Biochemist: The antibody Fv covers a patch of helix, strand and loop on an ArsR family transcriptional regulator from Candidatus Cloacimonadota.

The target sequence is: MKNKAVIDFDEIDRIIHEPARLKIMICLSMMYKIDFNGLLYHTKLSRGNLSVQLQRLEAAGYIEIEKTFEKRVPRTIAIITDAGTKALRIYKDNLRSILDSEKPE

The starting heavy and light chains are: VH: EVQLVESGGGLVQPGGSLRLSCAASGFILEDYQMNWVRQAPGKGLEWVANIPGGAGITYYVDSVRGRFTISRDNAKNSLYLQMNSLRAEDTAVYYCARLRTSAGINPDENKSYWGQGTLVTVSS VL: DIQMTQSPSTLSASVGDRVTITCRASQSINSRLAWYQQKPRKAPKLLIYKASNLGSGVPSRFSGSGSGTEFTLTISSLQPDDFATYYCQQYKDFPRTFGGGTKVEIK

In silico complex, binder last:
Amino acid sequence: MKNKAVIDFDEIDRIIHEPARLKIMICLSMMYKIDFNGLLYHTKLSRGNLSVQLQRLEAAGYIEIEKTFEKRVPRTIAIITDAGTKALRIYKDNLRSILDSEKPE
Amino acid sequence: EVQLVESGGGLVQPGGSLRLSCAASGFILEDYQMNWVRQAPGKGLEWVANIPGGAGITYYVDSVRGRFTISRDNAKNSLYLQMNSLRAEDTAVYYCARLRTSAGINPDENKSYWGQGTLVTVSS
Amino acid sequence: DIQMTQSPSTLSASVGDRVTITCRASQSINSRLAWYQQKPRKAPKLLIYKASNLGSGVPSRFSGSGSGTEFTLTISSLQPDDFATYYCQQYKDFPRTFGGGTKVEIK
């Protein structure tokens, strides 16, 4: 017997449920931390869009940003937080539940 | 202009309950992690609770865990602190705050925002 | 939990003095430290974030330094508006923790 899911679209995390931010969060869940250029490579986002989306994720508390220097070149490193890791897991569980409720037995 | 306005403080007996409210304007509350910070009369600042933007883990100082609940109402753009089983040591001015947590790609986030506080007195 | 030890607890100084306040963390917090100024019956105001970066509208006489476990706030030439209580706060881990405060008073 399939579990009956409560369909509540308001439980989907609106910060994570955005194409660019979802890509960033998934990359960080696999790598824990990655610099700006690495995120550009994996997400295929523009520099401007990536910057805006990192700001949104940091404001929510899902990532932290470290700025360092390597041979006098600034480096921006994004790091997933415990809150971000938990939020992504909740997001995946909620979305999985919604998608599975649409399948017939 | 970003503003935070606390309300709901007052006098309550030990074991009682209060709900503090914090009305936010000038930003979308749901997009930011938010905090409650308290200050007992004549004492220093003590961080109390954090709620992330969206869904996620809420955090509490150990002395309030299991008694206090931080929450948010997105439609009202308001933050709450439900305080149960109040004790005398919970007596303090309570601030809601958007604290600086970012090393920042965005230079406009080099401020913190605080309400003016609401006093909670727990006394027989 | 990361404990923040702030010293001195009280400091008497005159206008024009150089003032130094220290804050020690019980374990490394990298540079995730903020300094706040609070005047009586007012909410705190951010002075320094990431150990050394000035907050918005903060005068250049304020500076912060340090990383890891030891941090300082310096006021290069104390002004009348600077008599207040100062708190350090770590934001590396939860629970967030503040130092005990340093009250800067008129000598």
């Amino acid at each position: 017997m399939k579990n009956k899911a409560v369909i509540d679209f308001d439980e989907i995390d609106r910060i994570i449920h955005e194409p660019a931010r979802l890509k960033i969060m998934i990359c960080l869940s696999m790598m824990y931390k990655i610099d700006f250029n690495g995120l550009l490579y994996h997400t295929k986002l523009s520099r401007g869009n990536l910057s805006v989306q990192l700001q949104r994720l940091e404001a929510a508390g899902y990532i932290e940003i470290e700025k360092t220097f390597e041979k006098r070149v600034p480096r921006t490193i994004a790091i997933i937080t415990d809150a971000g890791t938990k939020a992504l897991r909740i997001y995946k569980d909620n979305l999985r539940s919604i998608l599975d409720s649409e399948k017939p037995e | 202009e970003v503003q935070l306005v606390e309300s709901g403080g007052g006098l309550v007996q030990p074991g009682g309950s209060l709900r503090l409210s914090c009305a936010a304007s000038g930003f979308i509350l749901e997009d930011y992690q938010m905090n409650w910070v308290r200050q007992a009369p004549g004492k220093g600042l003590e961080w109390v609770a954090n709620i992330p933007g969206g869904a996620g883990i809420t955090y509490y100082v150990d002395s309030v865990r299991g008694r206090f609940t931080i929450s948010r109402d997105n439609a009202k753009n308001s933050l709450y602190l439900q305080m149960n089983s109040l004790r005398a040591e919970d007596t303090a001015v309570y601030y809601c705050a958007r604290l600086r947590t970012s090393a920042g790609i965005n230079p406009d986030e080099n401020k913190s925002y605080w309400g003016q506080g609401t006093l909670v007195t727990v006394s027989s | 939990d990361i404990q923040m030890t702030q010293s001195p607890s009280t400091l008497s100084a005159s206008v024009g003095d150089r003032v130094t306040i220290t804050c020690r963390a019980s374990q490394s917090i990298n540079s995730r430290l903020a300094w706040y100024q609070q005047k009586p019956r007012k909410a705190p105001k951010l002075l320094i974030y990431k150990a050394s970066n000035l907050g918005s509208g903060v005068p250049s006489r304020f500076s912060g330094s340090g990383s890891g476990t030891e941090f300082t706030l310096t006021i290069s030439s104390l002004q009348p508006d600077d008599f207040a209580t100062y708190y350090c706060q770590q934001y590396k881990d939860f629970p967030r923790t503040f130092g005990g405060g340093t009250k800067v008073e008129i000598k």

What holds them together?

Structural biologist: The structures and binding effects are all computed, and only experiments could confirm them. Numbering runs sequentially along each chain, and antibody residues are marked heavy or light. Heavy CDR-H1 and CDR-H2 make backbone hydrogen bonds to target A59, A60 and Y62. CDR-H3 reaches the helix carrying target Q55, while light CDR-L1 faces an acidic strand.

Biochemist: We call the best design so far the template. Heavy Y59, in CDR-H2, grazes target D82 and A83. What does heavy Y59W do?

Structural biologist: Computed binding goes down, so the template stays. The mutant has no reliable pose, though the larger indole may fit poorly against this helix.

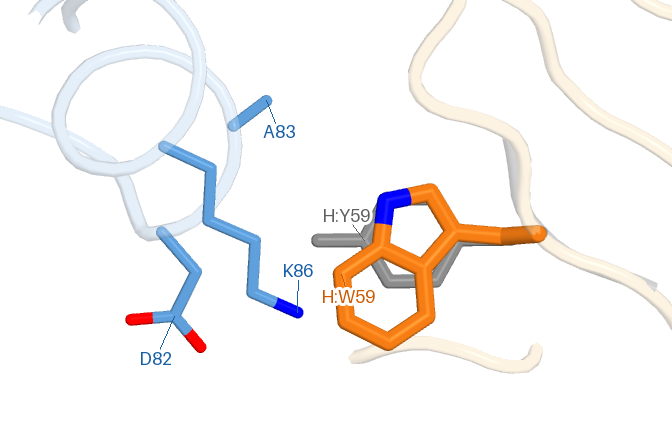
Heavy Y59W near target D82, A83 and K86, with the old side chain gray, the new one orange and target residues blue. In every panel, a dashed line is a polar contact in that particular model; the text counts only contacts that most of the models share.

Biochemist: Heavy G53, in the same loop, hydrogen-bonds through its backbone to target A60 and Y62. How about heavy G53M?

Structural biologist: It ranks far lower and is dropped. No trustworthy pose emerges, but a backbone this close to the target probably leaves no room for methionine.

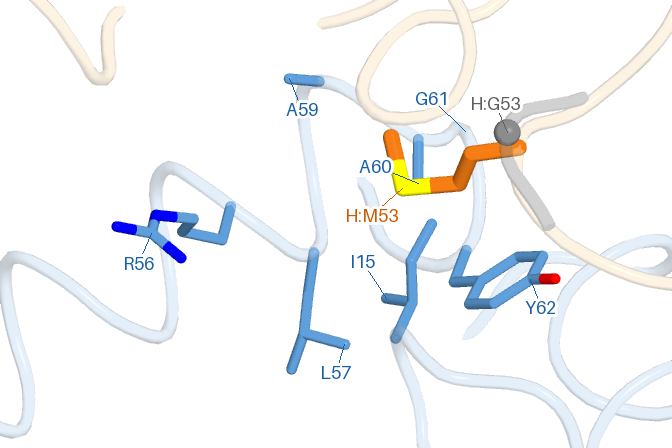
Heavy G53M laid onto the template's pose, near target A59, A60, G61 and Y62.

Biochemist: Consider heavy Y59T/light R32K. The tyrosine brushes target D82 and A83, and the CDR-L1 arginine forms salt bridges with target E64 and E66.

Structural biologist: The pair is predicted to be beneficial and becomes the template. The threonine makes no lasting contact, and the lysine only skims target E64, I65 and E66. Heavy P52 now packs against target A83, while heavy I105 leaves target S51. These contacts don't explain the gain, and neither edit can be credited alone.

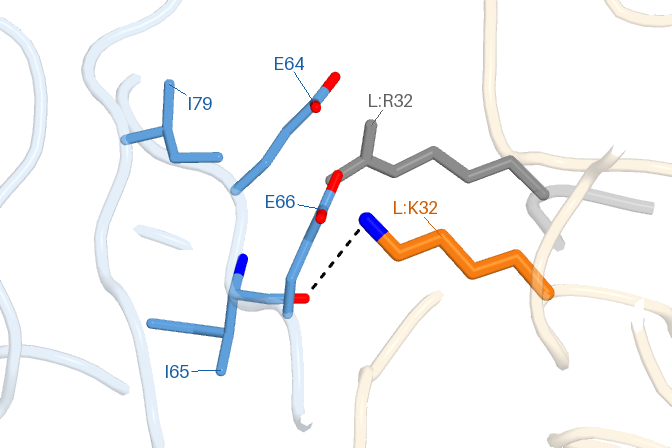
Light R32K beside target E64, I65 and E66.

Biochemist: Heavy P52, in CDR-H2, now rests against target Y62 and A83. What happens with heavy P52Q?

Structural biologist: Computed binding goes up, and the edit is kept. Glutamine packs against target G61 and A83, although heavy N106 loses touch with target Q55. A flexible, neutral side chain may suit this spot better than a rigid ring.

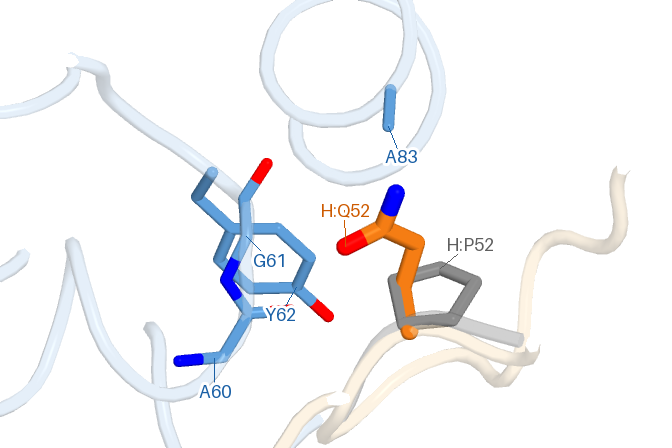
Heavy P52Q among target A60, G61, Y62 and A83.

Biochemist: Heavy Q33, in CDR-H1, shares a backbone hydrogen bond with target A59. And heavy Q33W?

Structural biologist: That is predicted to be strongly deleterious, so glutamine stays. The pose is too uncertain to read. Tryptophan has the same backbone groups, so its bulk may be what prevents a close approach.

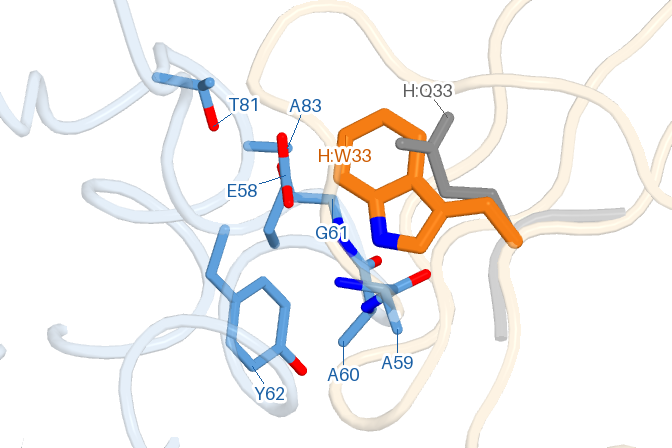
Heavy Q33W laid onto the template's pose, near target E58, A59, A60 and G61.

Biochemist: Heavy T59 has no consistent partner on the target. What does heavy T59Y, restoring the original residue, do?

Structural biologist: The mutant ranks higher and takes over as template. Tyrosine hydrogen-bonds to target D82 and the backbone of A83, and packs against A83. Heavy E30 and D31 also engage target R14, while heavy A55 loses its bond to target D13. Tyrosine probably offers reach that threonine lacks and a hydroxyl that tryptophan lacks. This hints that light R32K drove the earlier paired gain, but heavy position 52 has changed since.

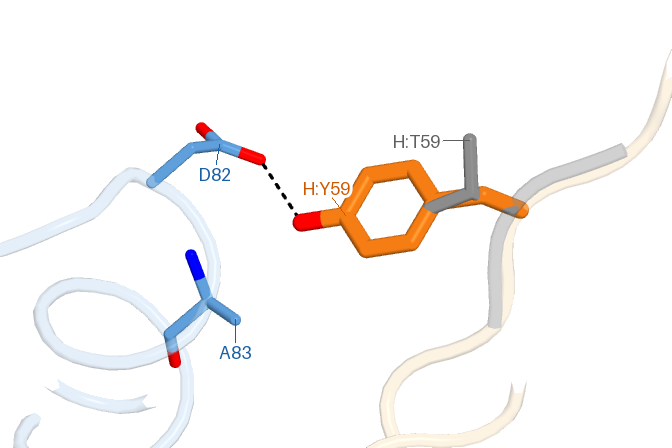
Heavy T59Y beside target D82 and A83.

Biochemist: Light N30, in CDR-L1, hydrogen-bonds to target E66. How does light N30R fare?

Structural biologist: It is predicted to be neutral and isn't kept. Arginine forms salt bridges with target E64 and E66, but the cost of shedding water and fixing a long side chain may cancel their benefit.

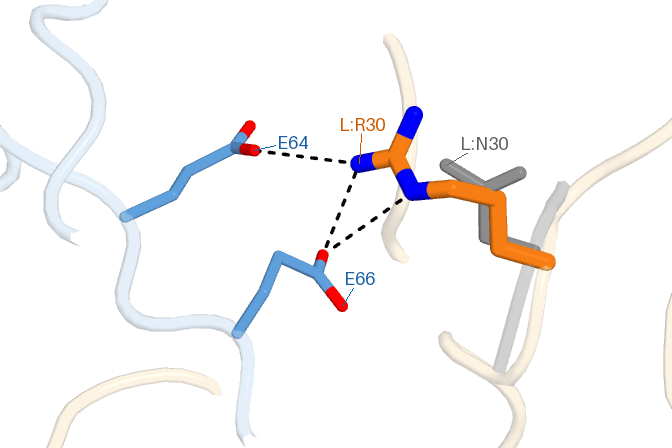
Light N30R beside target E64 and E66.

Biochemist: In CDR-H3, heavy I105 leans on target Q55. What about heavy I105L?

Structural biologist: Computed binding holds about level, and isoleucine stays. Leucine touches target L54, Q55 and I65. Heavy A103 also meets target I65, and heavy R100 forms a salt bridge with target E58. The added contacts bring no evident advantage.

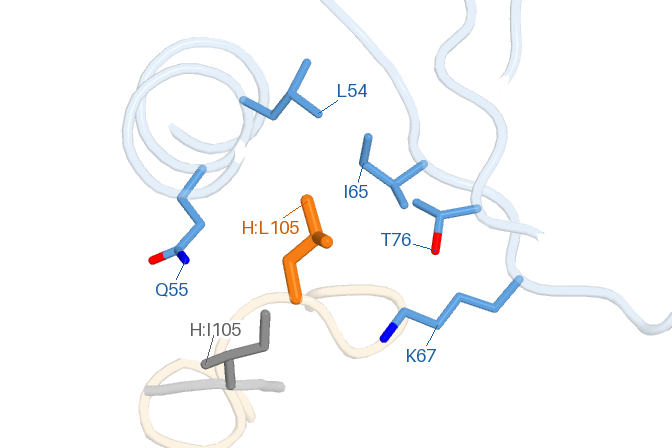
Heavy I105L near target L54, Q55 and I65, with the template laid onto the mutant's pose.

Biochemist: And heavy I105W, replacing that same isoleucine against target Q55?

Structural biologist: It ranks alongside the template, which is retained. Tryptophan packs against target L54, Q55, I65 and T76 and hydrogen-bonds to E58. The site seems roomy enough for different hydrophobic shapes without rewarding size.

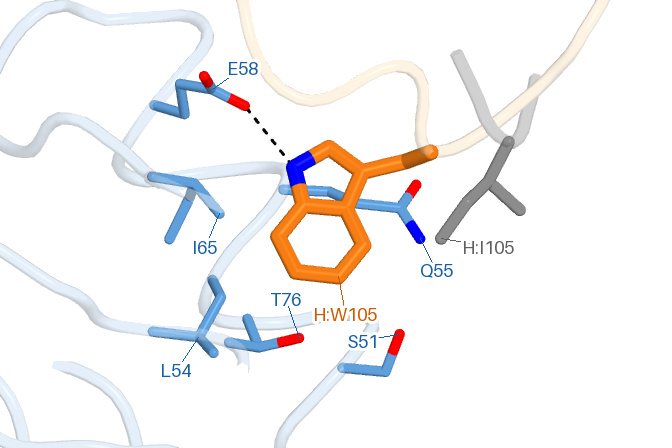
Heavy I105W among target L54, Q55, E58, I65 and T76.

Biochemist: Heavy Q52 sits against target A83 in the current template. What does heavy Q52R do?

Structural biologist: Computed binding goes down sharply, so glutamine remains. Arginine packs against target G61 and A83 and bonds to the G61 backbone. Heavy I57 gains target A87, and heavy R100 pairs with target E58. However, heavy Y59 loses both hydrogen bonds, and heavy D31 loses its salt bridge to target R14. The longer, charged side chain may unsettle its neighbours.

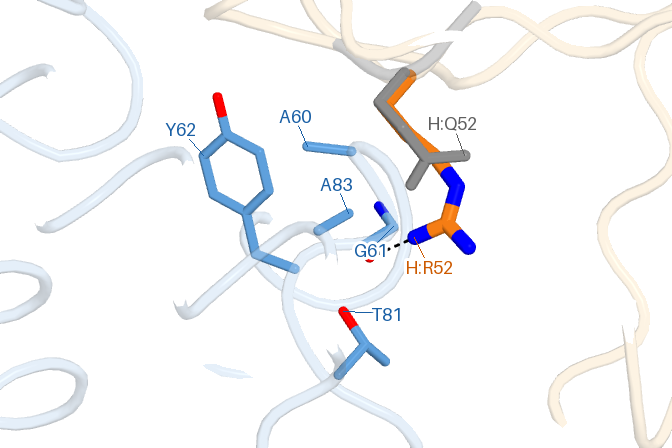
Heavy Q52R near target G61, Y62, T81 and A83.

Biochemist: Heavy E109, in CDR-H3, makes no persistent target contact. How about heavy E109T?

Structural biologist: The prediction is neutral, and the edit is left out. Threonine finds no regular partner either, so the charge here probably matters little.

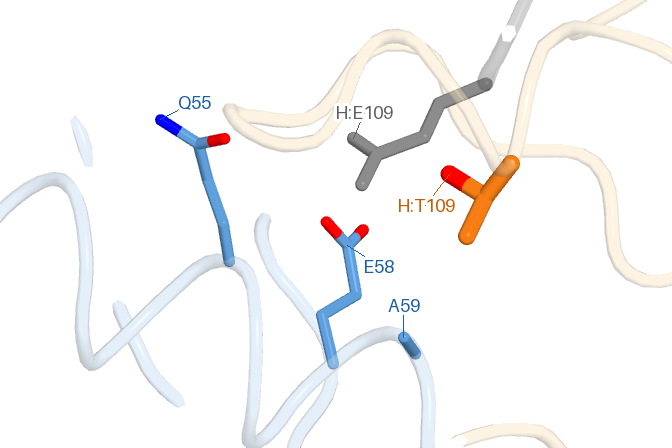
Heavy E109T with target Q55, E58 and A59.

Biochemist: Take light N30R/K32Y. The asparagine hydrogen-bonds to target E66, and the lysine to the backbone of target I65.

Structural biologist: Together they rank about the same as the template, and neither is adopted. The arginine now has no stable contact, while tyrosine packs against and hydrogen-bonds to target E64. Heavy R100 again pairs with target E58. This strand may accept alternative polar partners, though the two edits could mask each other.

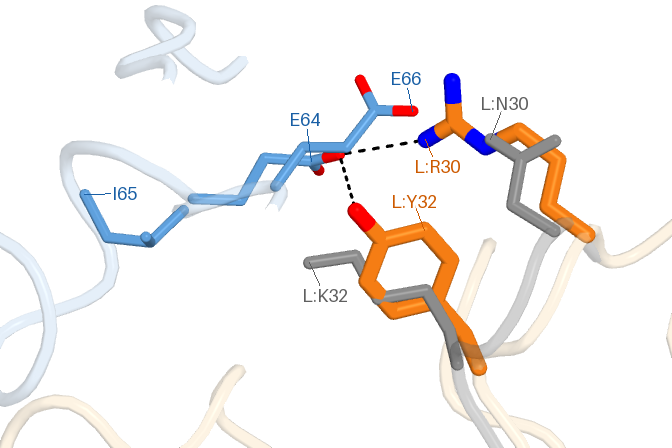
Light N30R/K32Y beside target E64, I65 and E66.

Biochemist: Heavy T101, in CDR-H3, just brushes target E58. What follows from heavy T101E?

Structural biologist: Computed binding is essentially unchanged, so threonine stays. Glutamate also only grazes target E58, perhaps too loosely for the like charges to matter.

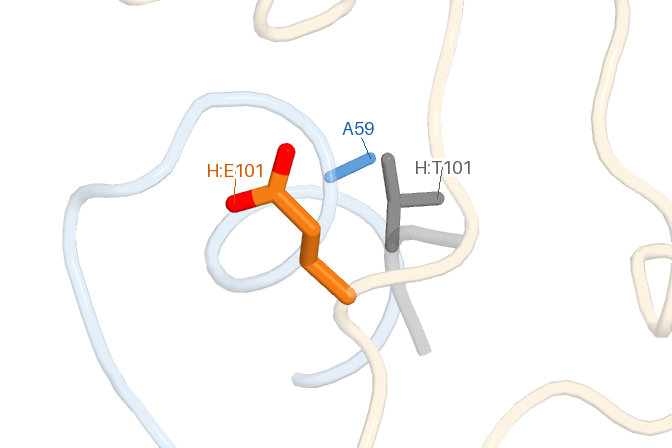
Heavy T101E near target A59.

Biochemist: And heavy T101L, in place of that threonine at the edge of target E58?

Structural biologist: It ranks level and is set aside. Leucine makes no sustained contact, so it seems to find nothing to pack against. Heavy A55 regains its bond to target D13 and heavy R100 pairs with target E58, without net benefit.

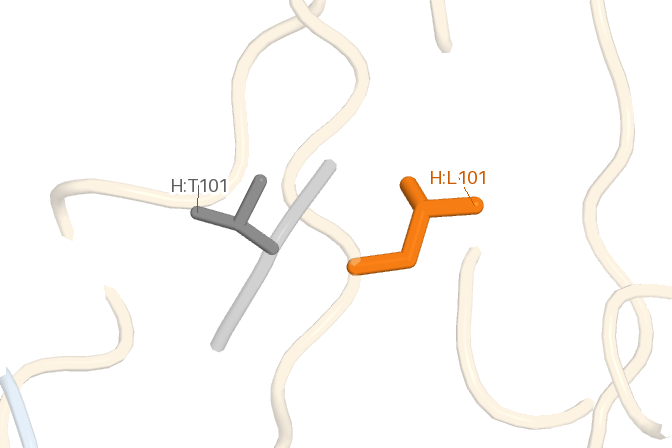
Heavy T101L, with the template laid onto the mutant's pose and no target residue close enough to draw.

Biochemist: What about heavy T101A, trimming the side chain that skims target E58?

Structural biologist: That is predicted to be neutral, and the template stands. Alanine still grazes target E58, while heavy E30 stops packing against target R14. Heavy position 101 appears to contribute little through its side chain.

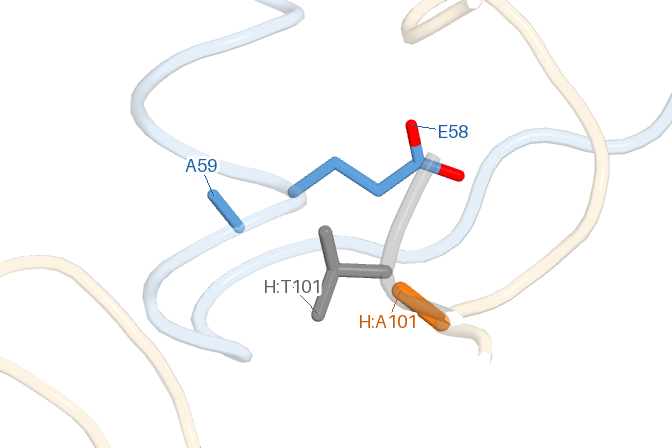
Heavy T101A near target E58 and A59.

Biochemist: Which design comes out best overall?

Structural biologist: The one carrying heavy P52Q/light R32K, with heavy Y59 restored. It ranks far higher than the start, and its predicted interface is moderately confident.

Its sequences are: VH: EVQLVESGGGLVQPGGSLRLSCAASGFILEDYQMNWVRQAPGKGLEWVANIQGGAGITYYVDSVRGRFTISRDNAKNSLYLQMNSLRAEDTAVYYCARLRTSAGINPDENKSYWGQGTLVTVSS VL: DIQMTQSPSTLSASVGDRVTITCRASQSINSKLAWYQQKPRKAPKLLIYKASNLGSGVPSRFSGSGSGTEFTLTISSLQPDDFATYYCQQYKDFPRTFGGGTKVEIK

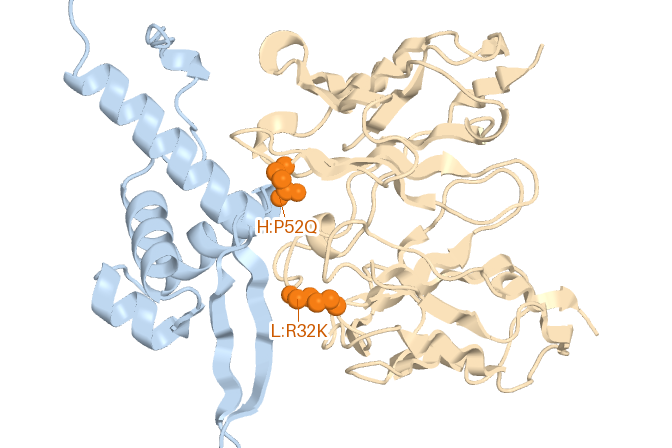
The final complex, with the target pale blue, the antibody pale orange and side chains that differ from the start as orange spheres.

Biochemist: So what does this target want from a binder?

Structural biologist: The predictions favor a close backbone fit to target A59, A60 and Y62, made by heavy D31, Q33, G53 and A55. Keep glycine at heavy 53, and avoid tryptophan at heavy 33. Against the helix bearing target D82 and A83, they favor neutral glutamine at heavy 52 over proline and especially arginine, and a hydrogen-bonding tyrosine at heavy 59 over threonine or tryptophan. Heavy I57 adds hydrophobic packing there, and acidic heavy E30 and D31 pair with target R14, though none of those three is varied.

The acidic strand is met by polar light N30 and K32, with the lysine's own contribution unresolved. Heavy 105 accepts isoleucine, leucine or tryptophan, and heavy 101 and 109 look tolerant. Extra salt bridges or packing at these edges bring no predicted gain, so the priority is to avoid crowding the closely fitted centre.